The target is a hemopexin protein from Streptomyces, or possibly a single domain of it. Its binding site combines strands, short helices and loops, with aromatic, aliphatic and charged side chains.

Target sequence: MATELQESFYRRIDAVLRSRDEGNIAWFFKDSQYVRYNVPDGKLVLGPKSIEGNWADLPDSFHRGIDAVAPHASNRNKVYLFKDDQYVRYDLDADRADSGYPLPIKGNWSLFN

The starting design is a 75-residue minibinder: MSEKLREILRAALNLAKEFSVLGARKVDITPDSDTSARVRLEINLNGRLVLVEHKVMYNPDGEPTVIQLKADEIR

Modelled complex:
Amino acid sequence: MATELQESFYRRIDAVLRSRDEGNIAWFFKDSQYVRYNVPDGKLVLGPKSIEGNWADLPDSFHRGIDAVAPHASNRNKVYLFKDDQYVRYDLDADRADSGYPLPIKGNWSLFN
Amino acid sequence: MSEKLREILRAALNLAKEFSVLGARKVDITPDSDTSARVRLEINLNGRLVLVEHKVMYNPDGEPTVIQLKADEIR
């Protein structure tokens, strides 16, 4: 069992999402794959695994990679995933994308206030 | 400083605090509008320094939100 982060995951990492339940753990997304990594300990906890089949109900384009992530500001179980011109709200507890997504980024993330 | 930017900067500082658990260092917070800021920070992955870039902006519900954009090893 490999416990070290493979060389490719140090470069051109698409997104880093810190786990709010396990403060030492983060998801690292690269291309069509992700890992869970314990950063202070230097240990791989899970993966590499494909996004497809492990992040349920994402649109097909997201399976080839994601552009960015954003934890929900007030709901610890929700995160936003971004790809191309679309975004999805994902529920980490239900382990699936919320219904009503994807939505266009334009018009939702740029202007208000 | 506007109240909108003040809220953005508060969220940026909270991000830095959250990443300190991961050993984040050299935090650079740069406002880039009245409603957004860029945050760059370094984390140590097994002795290698990786720069993580974020943008802080308002989400569709009007809450300051941190978007992680990309990360790459520093050479």

All structures and outcomes here are computed predictions; none comes from an experiment. Each trial mutates the running best, initially the starting design, and is compared with it. Residues belong to the binder unless identified as the target's.

## Trial 1: positions 71 and 73

Ala71Thr and Glu73Gln, both in strand 4, decrease predicted affinity sharply. Thr71 adds a hydrogen bond to the backbone of target Ile13, but the backbone pairing of residue 73 moves from target Tyr10 to Arg11, and Asp72 loses its hydrogen bond to target Arg12. The strand may sit less well, though neither mutation is tested alone.

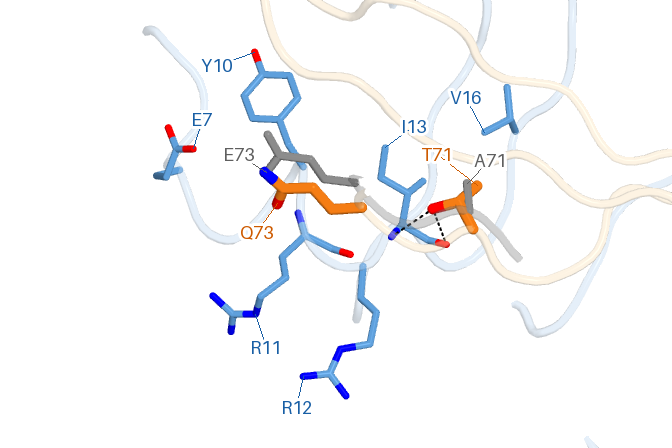
Ala71Thr and Glu73Gln near target Tyr10, Arg11 and Ile13, with old side chains gray, new ones orange and target residues blue. In every panel, a dashed line is a polar contact in that particular model; the discussion ignores those that don't recur across predictions.

## Trial 2: positions 43, 46 and 73

With Ile43Ala, Asn46Gly and Glu73Leu, predicted affinity decreases greatly. Ala43, in strand 2, loses a faint contact with target Phe28, while loop residue Gly46 pairs with the backbone of target Val39. Leu73 lies against target Glu7, Tyr10 and Arg11. These new contacts may not compensate for losing Arg48's salt bridge to target Glu7 and Leu45's contact with target Tyr37.

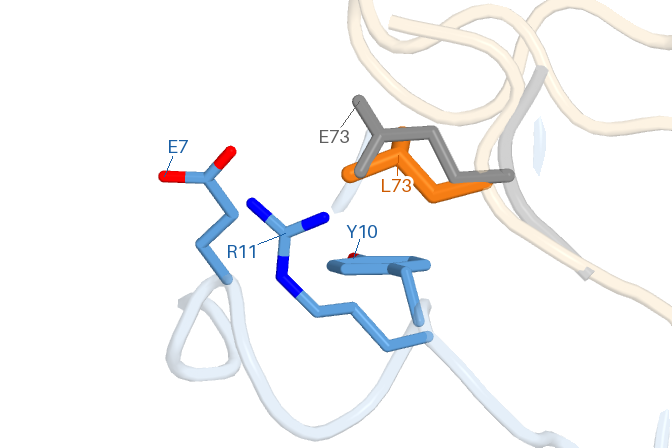
Glu73Leu beside target Glu7, Tyr10 and Arg11.

## Trial 3: positions 45, 64 and 70

Predicted affinity decreases with Leu45Ile, Pro64Ala and Lys70Met. Leu45, in strand 2, nestles among target Tyr10, Phe28, Tyr37 and Val39. Isoleucine branches closer to the backbone and misses Val39, a plausible cost. Positions 64 and 70, in strand 4, only graze the target before and after.

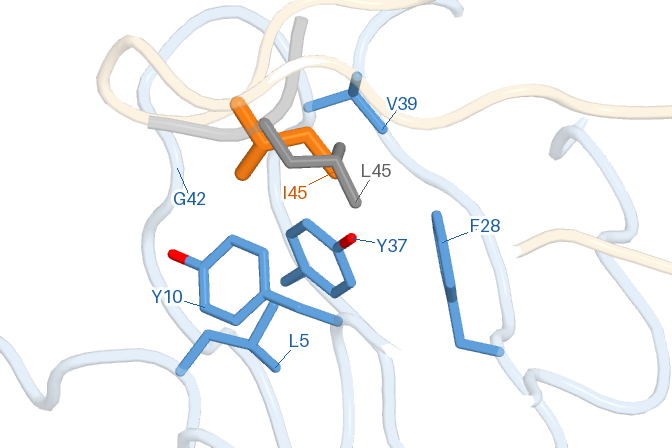
Leu45Ile among target Tyr10, Phe28, Tyr37 and Val39.

## Trial 4: positions 57 and 70

Met57Leu and Lys70Gly increase predicted affinity, and this becomes the running best. In strand 3, Leu57 keeps methionine's contact with target Trp109 and also reaches target Leu111. Gly70 skims target Ile13, Asp14 and now Ala15. Better hydrophobic packing or more room for strand 4 could explain the gain.

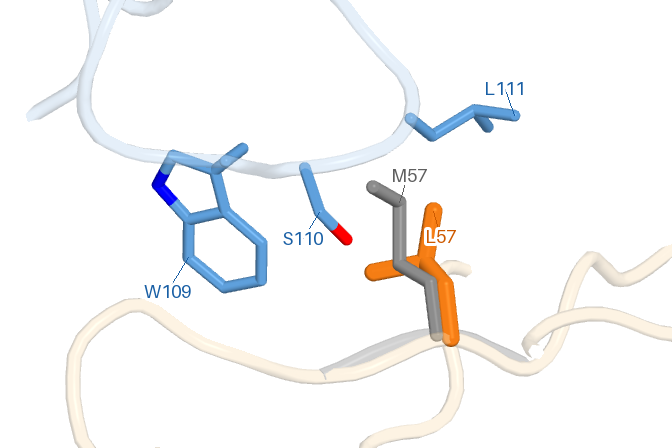
Met57Leu beside target Trp109 and Leu111.

## Trial 5: positions 45, 55 and 73

Leu45Val, Lys55Arg and Glu73Asp bring a large decrease in predicted affinity. The shorter Val45 misses target Val39, and Arg55, in strand 3, gives up lysine's contact with target Leu111. Asp73 stays paired with target Tyr10 but leaves target Arg11, which also loses its salt bridge to Asp72. Any of these losses could contribute.

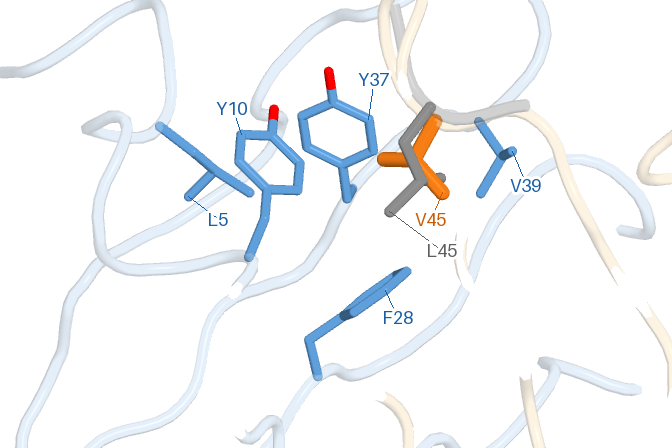
Leu45Val among target Tyr10, Phe28, Tyr37 and Val39.

## Trial 6: positions 18, 48 and 55

Predicted affinity decreases steeply under Glu18Lys, Arg48Met and Lys55Leu. The variant cannot be placed reliably on the target, so its contacts are unknown. Previously, Glu18 in helix 1 formed a salt bridge with target Arg18, Arg48 in strand 3 formed one with target Glu7, and Lys55 touched target Leu111. Reversing one bridging charge and removing another probably spoils the electrostatic match.

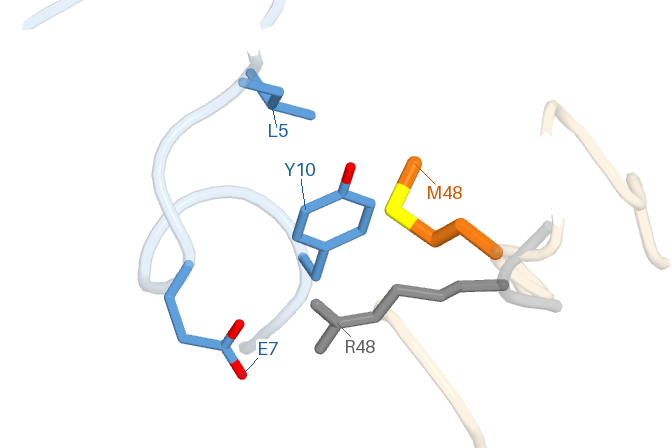
Arg48Met, laid onto the earlier design's pose, near target Glu7 and Tyr10.

## Trial 7: positions 15, 35 and 68

Combining Leu15Glu, Thr35Glu and Gln68Ser increases predicted affinity, and all three are carried forward. Leu15, in helix 1, had no stable partner, whereas Glu15 forms a salt bridge with target Arg18, a likely source of the gain. Loop residue Glu35 now brushes target Leu111. In strand 4, Ser68 preserves glutamine's hydrogen bonds to the backbone of target Val16 and Val69.

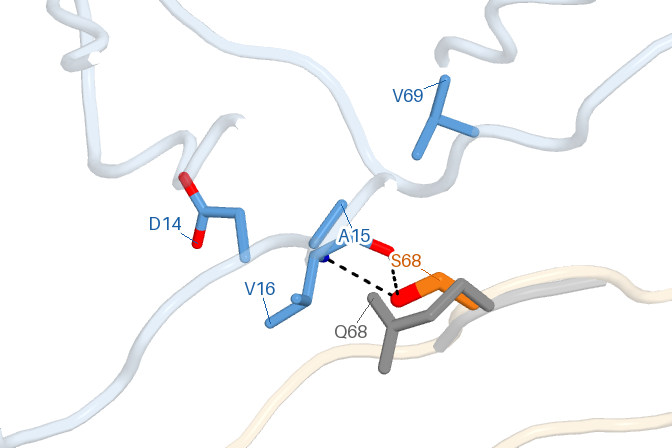
Gln68Ser beside target Ala15, Val16 and Val69.

## Trial 8: positions 19, 57 and 67

Phe19Tyr, Leu57Met and Ile67Val leave predicted affinity essentially unchanged and are not kept. Either ring at position 19, in helix 1, rests against target Arg18. Met57 touches target Trp109 and Leu111, so that reach is not unique to leucine. Val67, in strand 4, retains target Ala70 and Phe82 but loses Trp109 and Phe112, a loss apparently tolerated or offset.

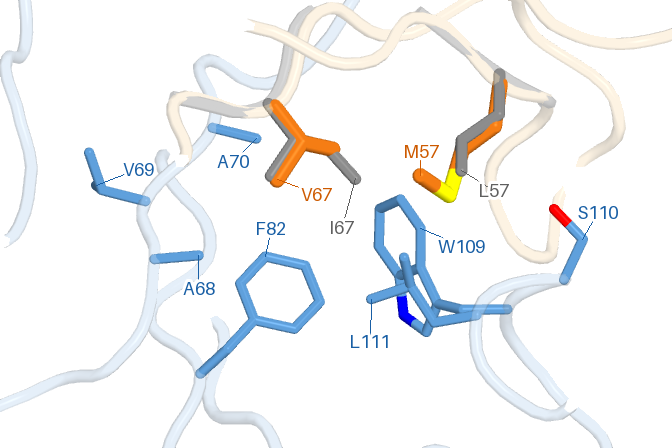
Ile67Val and Leu57Met near target Ala70, Phe82, Trp109 and Leu111.

## Trial 9: positions 60 and 73

A large decrease in predicted affinity follows Pro60Val and Glu73Asp. Loop residue Pro60 lay against target Asn108 and Trp109. Valine, which has a free backbone NH, pairs with Asn108 but loses the tryptophan. Asp73 still pairs with target Tyr10, while Asp72 packs less closely with target Arg11. Lost packing or loop rigidity may matter, but Glu73Asp also featured in trial 5.

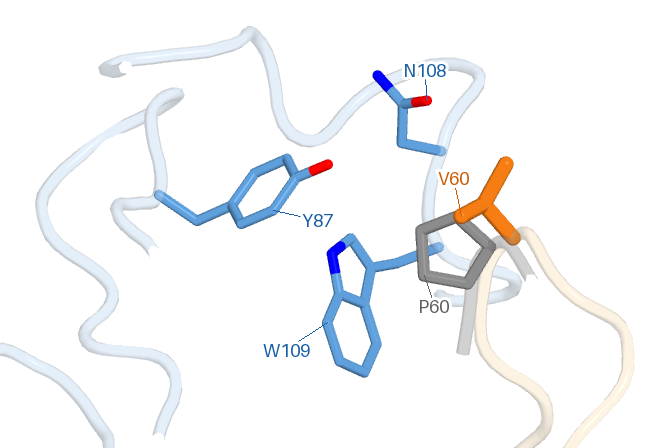
Pro60Val beside target Asn108 and Trp109.

## Trial 10: positions 19, 69 and 72

Predicted affinity increases with Phe19Tyr, Leu69Ile and Asp72Glu, giving a new running best. Tyr19 stays against target Arg18. In strand 4, Ile69 replaces glancing contacts with a backbone hydrogen bond to target Arg12, while Glu72 gives up aspartate's salt bridge to target Arg11. Leu45 gains a hydrogen bond to target Tyr10, and Lys55 one to target Phe112. These may outweigh the losses, which include Asn46's hydrogen bonds to target Tyr10 and Tyr37.

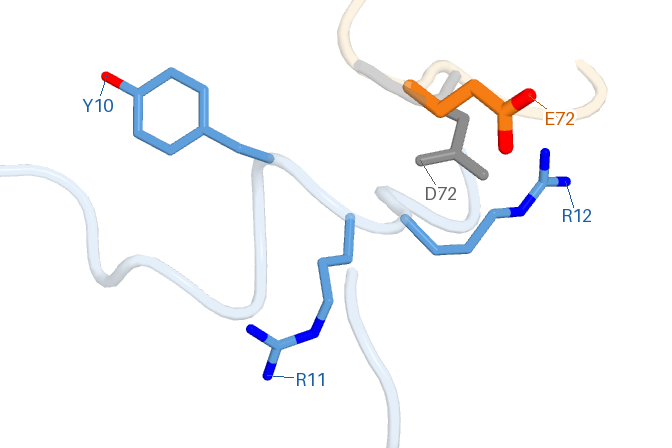
Asp72Glu near target Tyr10, Arg11 and Arg12.

## Trial 11: positions 22, 63 and 67

Leu22Arg, Glu63Thr and Ile67Phe decrease predicted affinity substantially. Leu22, in helix 1, touched target Arg18, Asn24 and Val39. Arginine adds hydrogen bonds but brings positive charge close to Arg18, probably causing repulsion. In strand 4, Thr63 loses the hydrogen bond to target Ser74, and Phe67 loses contact with target Phe112.

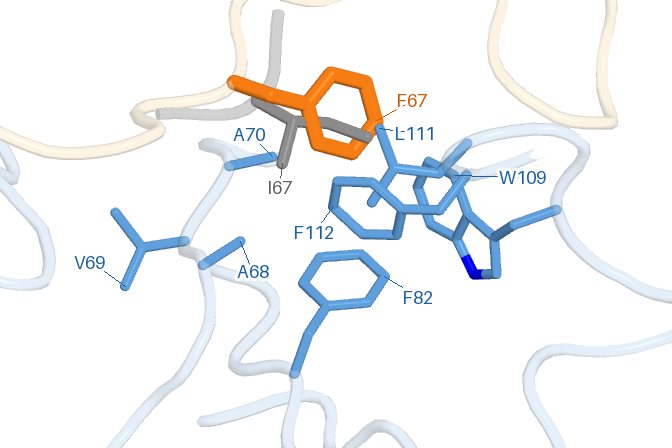
Ile67Phe among target Ala70, Phe82, Trp109 and Phe112.

## Trial 12: positions 15, 36 and 45

For Glu15Val, Ser36Gly and Leu45Tyr, the decrease in predicted affinity is large. Val15 cannot form the salt bridge to target Arg18, and Gly36, in strand 2, drops a faint contact with target Leu111. Tyr45 reaches target Leu5 and Ile13 but loses target Val39 and the hydrogen bond to target Tyr10, suggesting that the ring fits awkwardly.

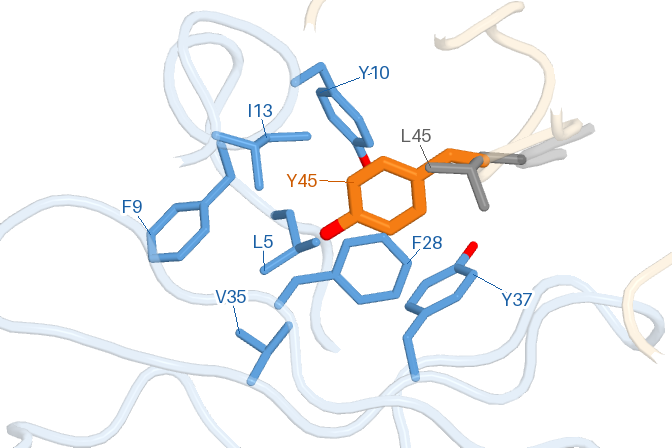
Leu45Tyr among target Leu5, Tyr10, Ile13, Phe28 and Tyr37.

## Trial 13: positions 45, 57 and 68

Predicted affinity decreases markedly with Leu45Phe, Leu57Ile and Ser68Phe. Phe45 makes the same trade as tyrosine, which points to ring shape rather than the hydroxyl. Ile57 adds contact with target Leu111, which Leu57 lacks in the current running best. Phe68 has no polar group to replace serine's hydrogen bond to target Val16, another possible cost.

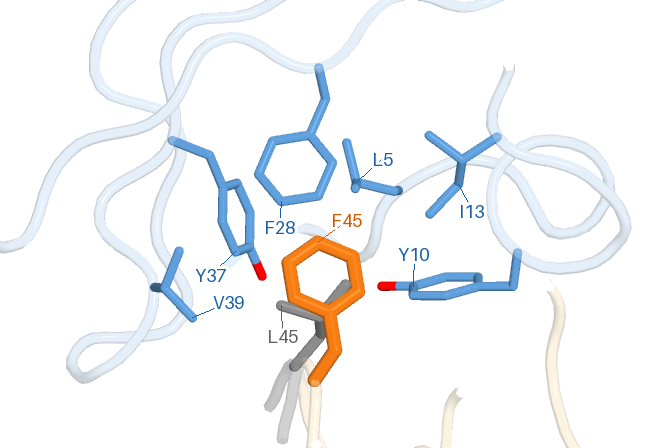
Leu45Phe among target Leu5, Tyr10, Ile13, Phe28, Tyr37 and Val39.

## Trial 14: positions 35, 45 and 57

Together, Glu35Asn, Leu45Lys and Leu57Ile decrease predicted affinity greatly. Asn35 remains peripheral, and Ile57 again reaches target Leu111. Lys45 keeps target Tyr37 and Val39 but abandons Tyr10 and Phe28. A charged side chain probably suits this largely aromatic pocket poorly.

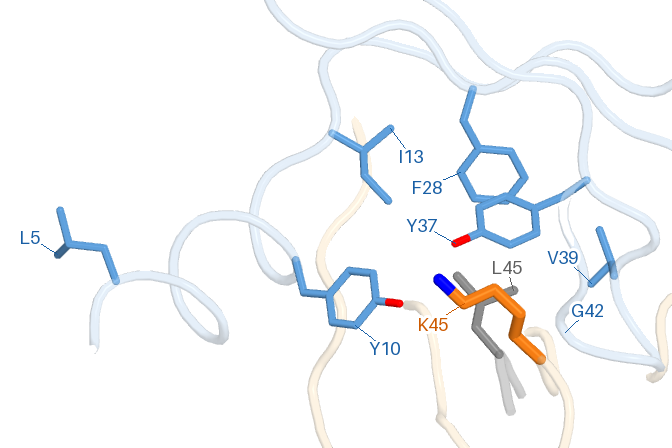
Leu45Lys near target Tyr10, Phe28, Tyr37 and Val39.

## Trial 15: positions 68 and 70

Ser68Met and Gly70Tyr produce a steep decrease in predicted affinity. Met68 still touches target Val16 but no longer hydrogen-bonds to it. Tyr70 leans against target Arg12 and loses glycine's backbone pairing with target Asp14. Added bulk may keep strand 4 from lying close to the target.

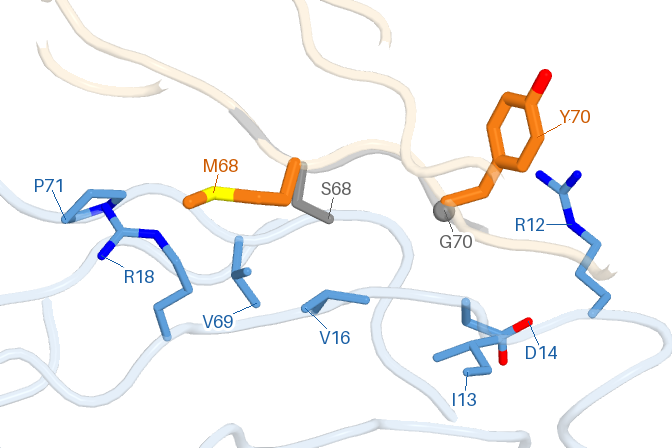
Ser68Met and Gly70Tyr near target Arg12, Asp14, Val16 and Val69.

## Trial 16: positions 18 and 21

Predicted affinity holds about level with Glu18Asp and Val21Glu, both in helix 1, and neither is kept. Asp18 maintains the salt bridge to target Arg18, suggesting that charge matters more than length here. Glu21 loses valine's contact with target Gly23 at little apparent cost.

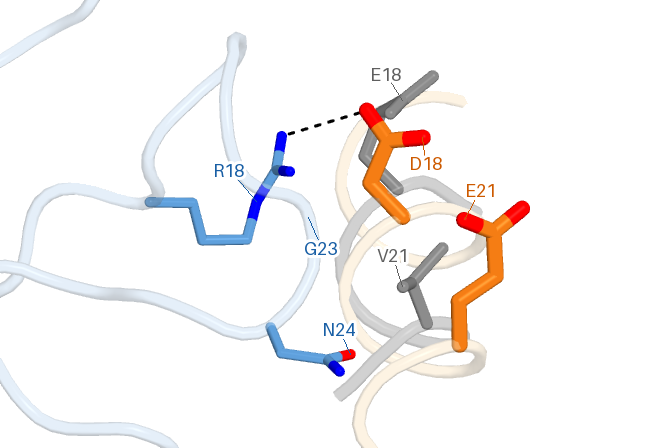
Glu18Asp and Val21Glu near target Arg18, Gly23 and Asn24.

## What the predictions favor

The overall best is the design from trial 10, whose predicted affinity is far above that of the start. It carries Leu15Glu, Phe19Tyr, Thr35Glu, Met57Leu, Gln68Ser, Leu69Ile, Lys70Gly and Asp72Glu, and its interface is modelled with confidence.

Final sequence: MSEKLREILRAALNEAKEYSVLGARKVDITPDSDESARVRLEINLNGRLVLVEHKVLYNPDGEPTVISIGAEEIR

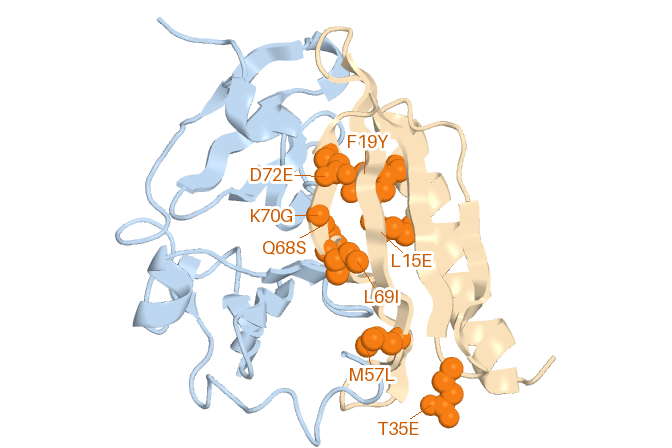
The final complex, with the target pale blue, the binder pale orange and side chains that differ from the start as orange spheres.

Because mutations always came in groups, preferences at single positions are inferences. The predictions favor a strand 4 that hydrogen-bonds closely along the target's backbone, with serine at 68 and glycine at 70 rather than bulky residues. They also favor keeping Glu73: every variant replacing it fares poorly, although the contacts do not clearly say why.

In the pocket of target Tyr10, Phe28, Tyr37 and Val39, they favor leucine at 45 over beta-branched, aromatic or charged alternatives. Around target Trp109, they favor Pro60, leucine or methionine at 57, and isoleucine or valine at 67.

The preferred charges complement the target's: acidic residues at 15 and 18 facing target Arg18, and Arg48 facing target Glu7. Positive charge near target Arg18, as at binder positions 18 or 22, appears best avoided.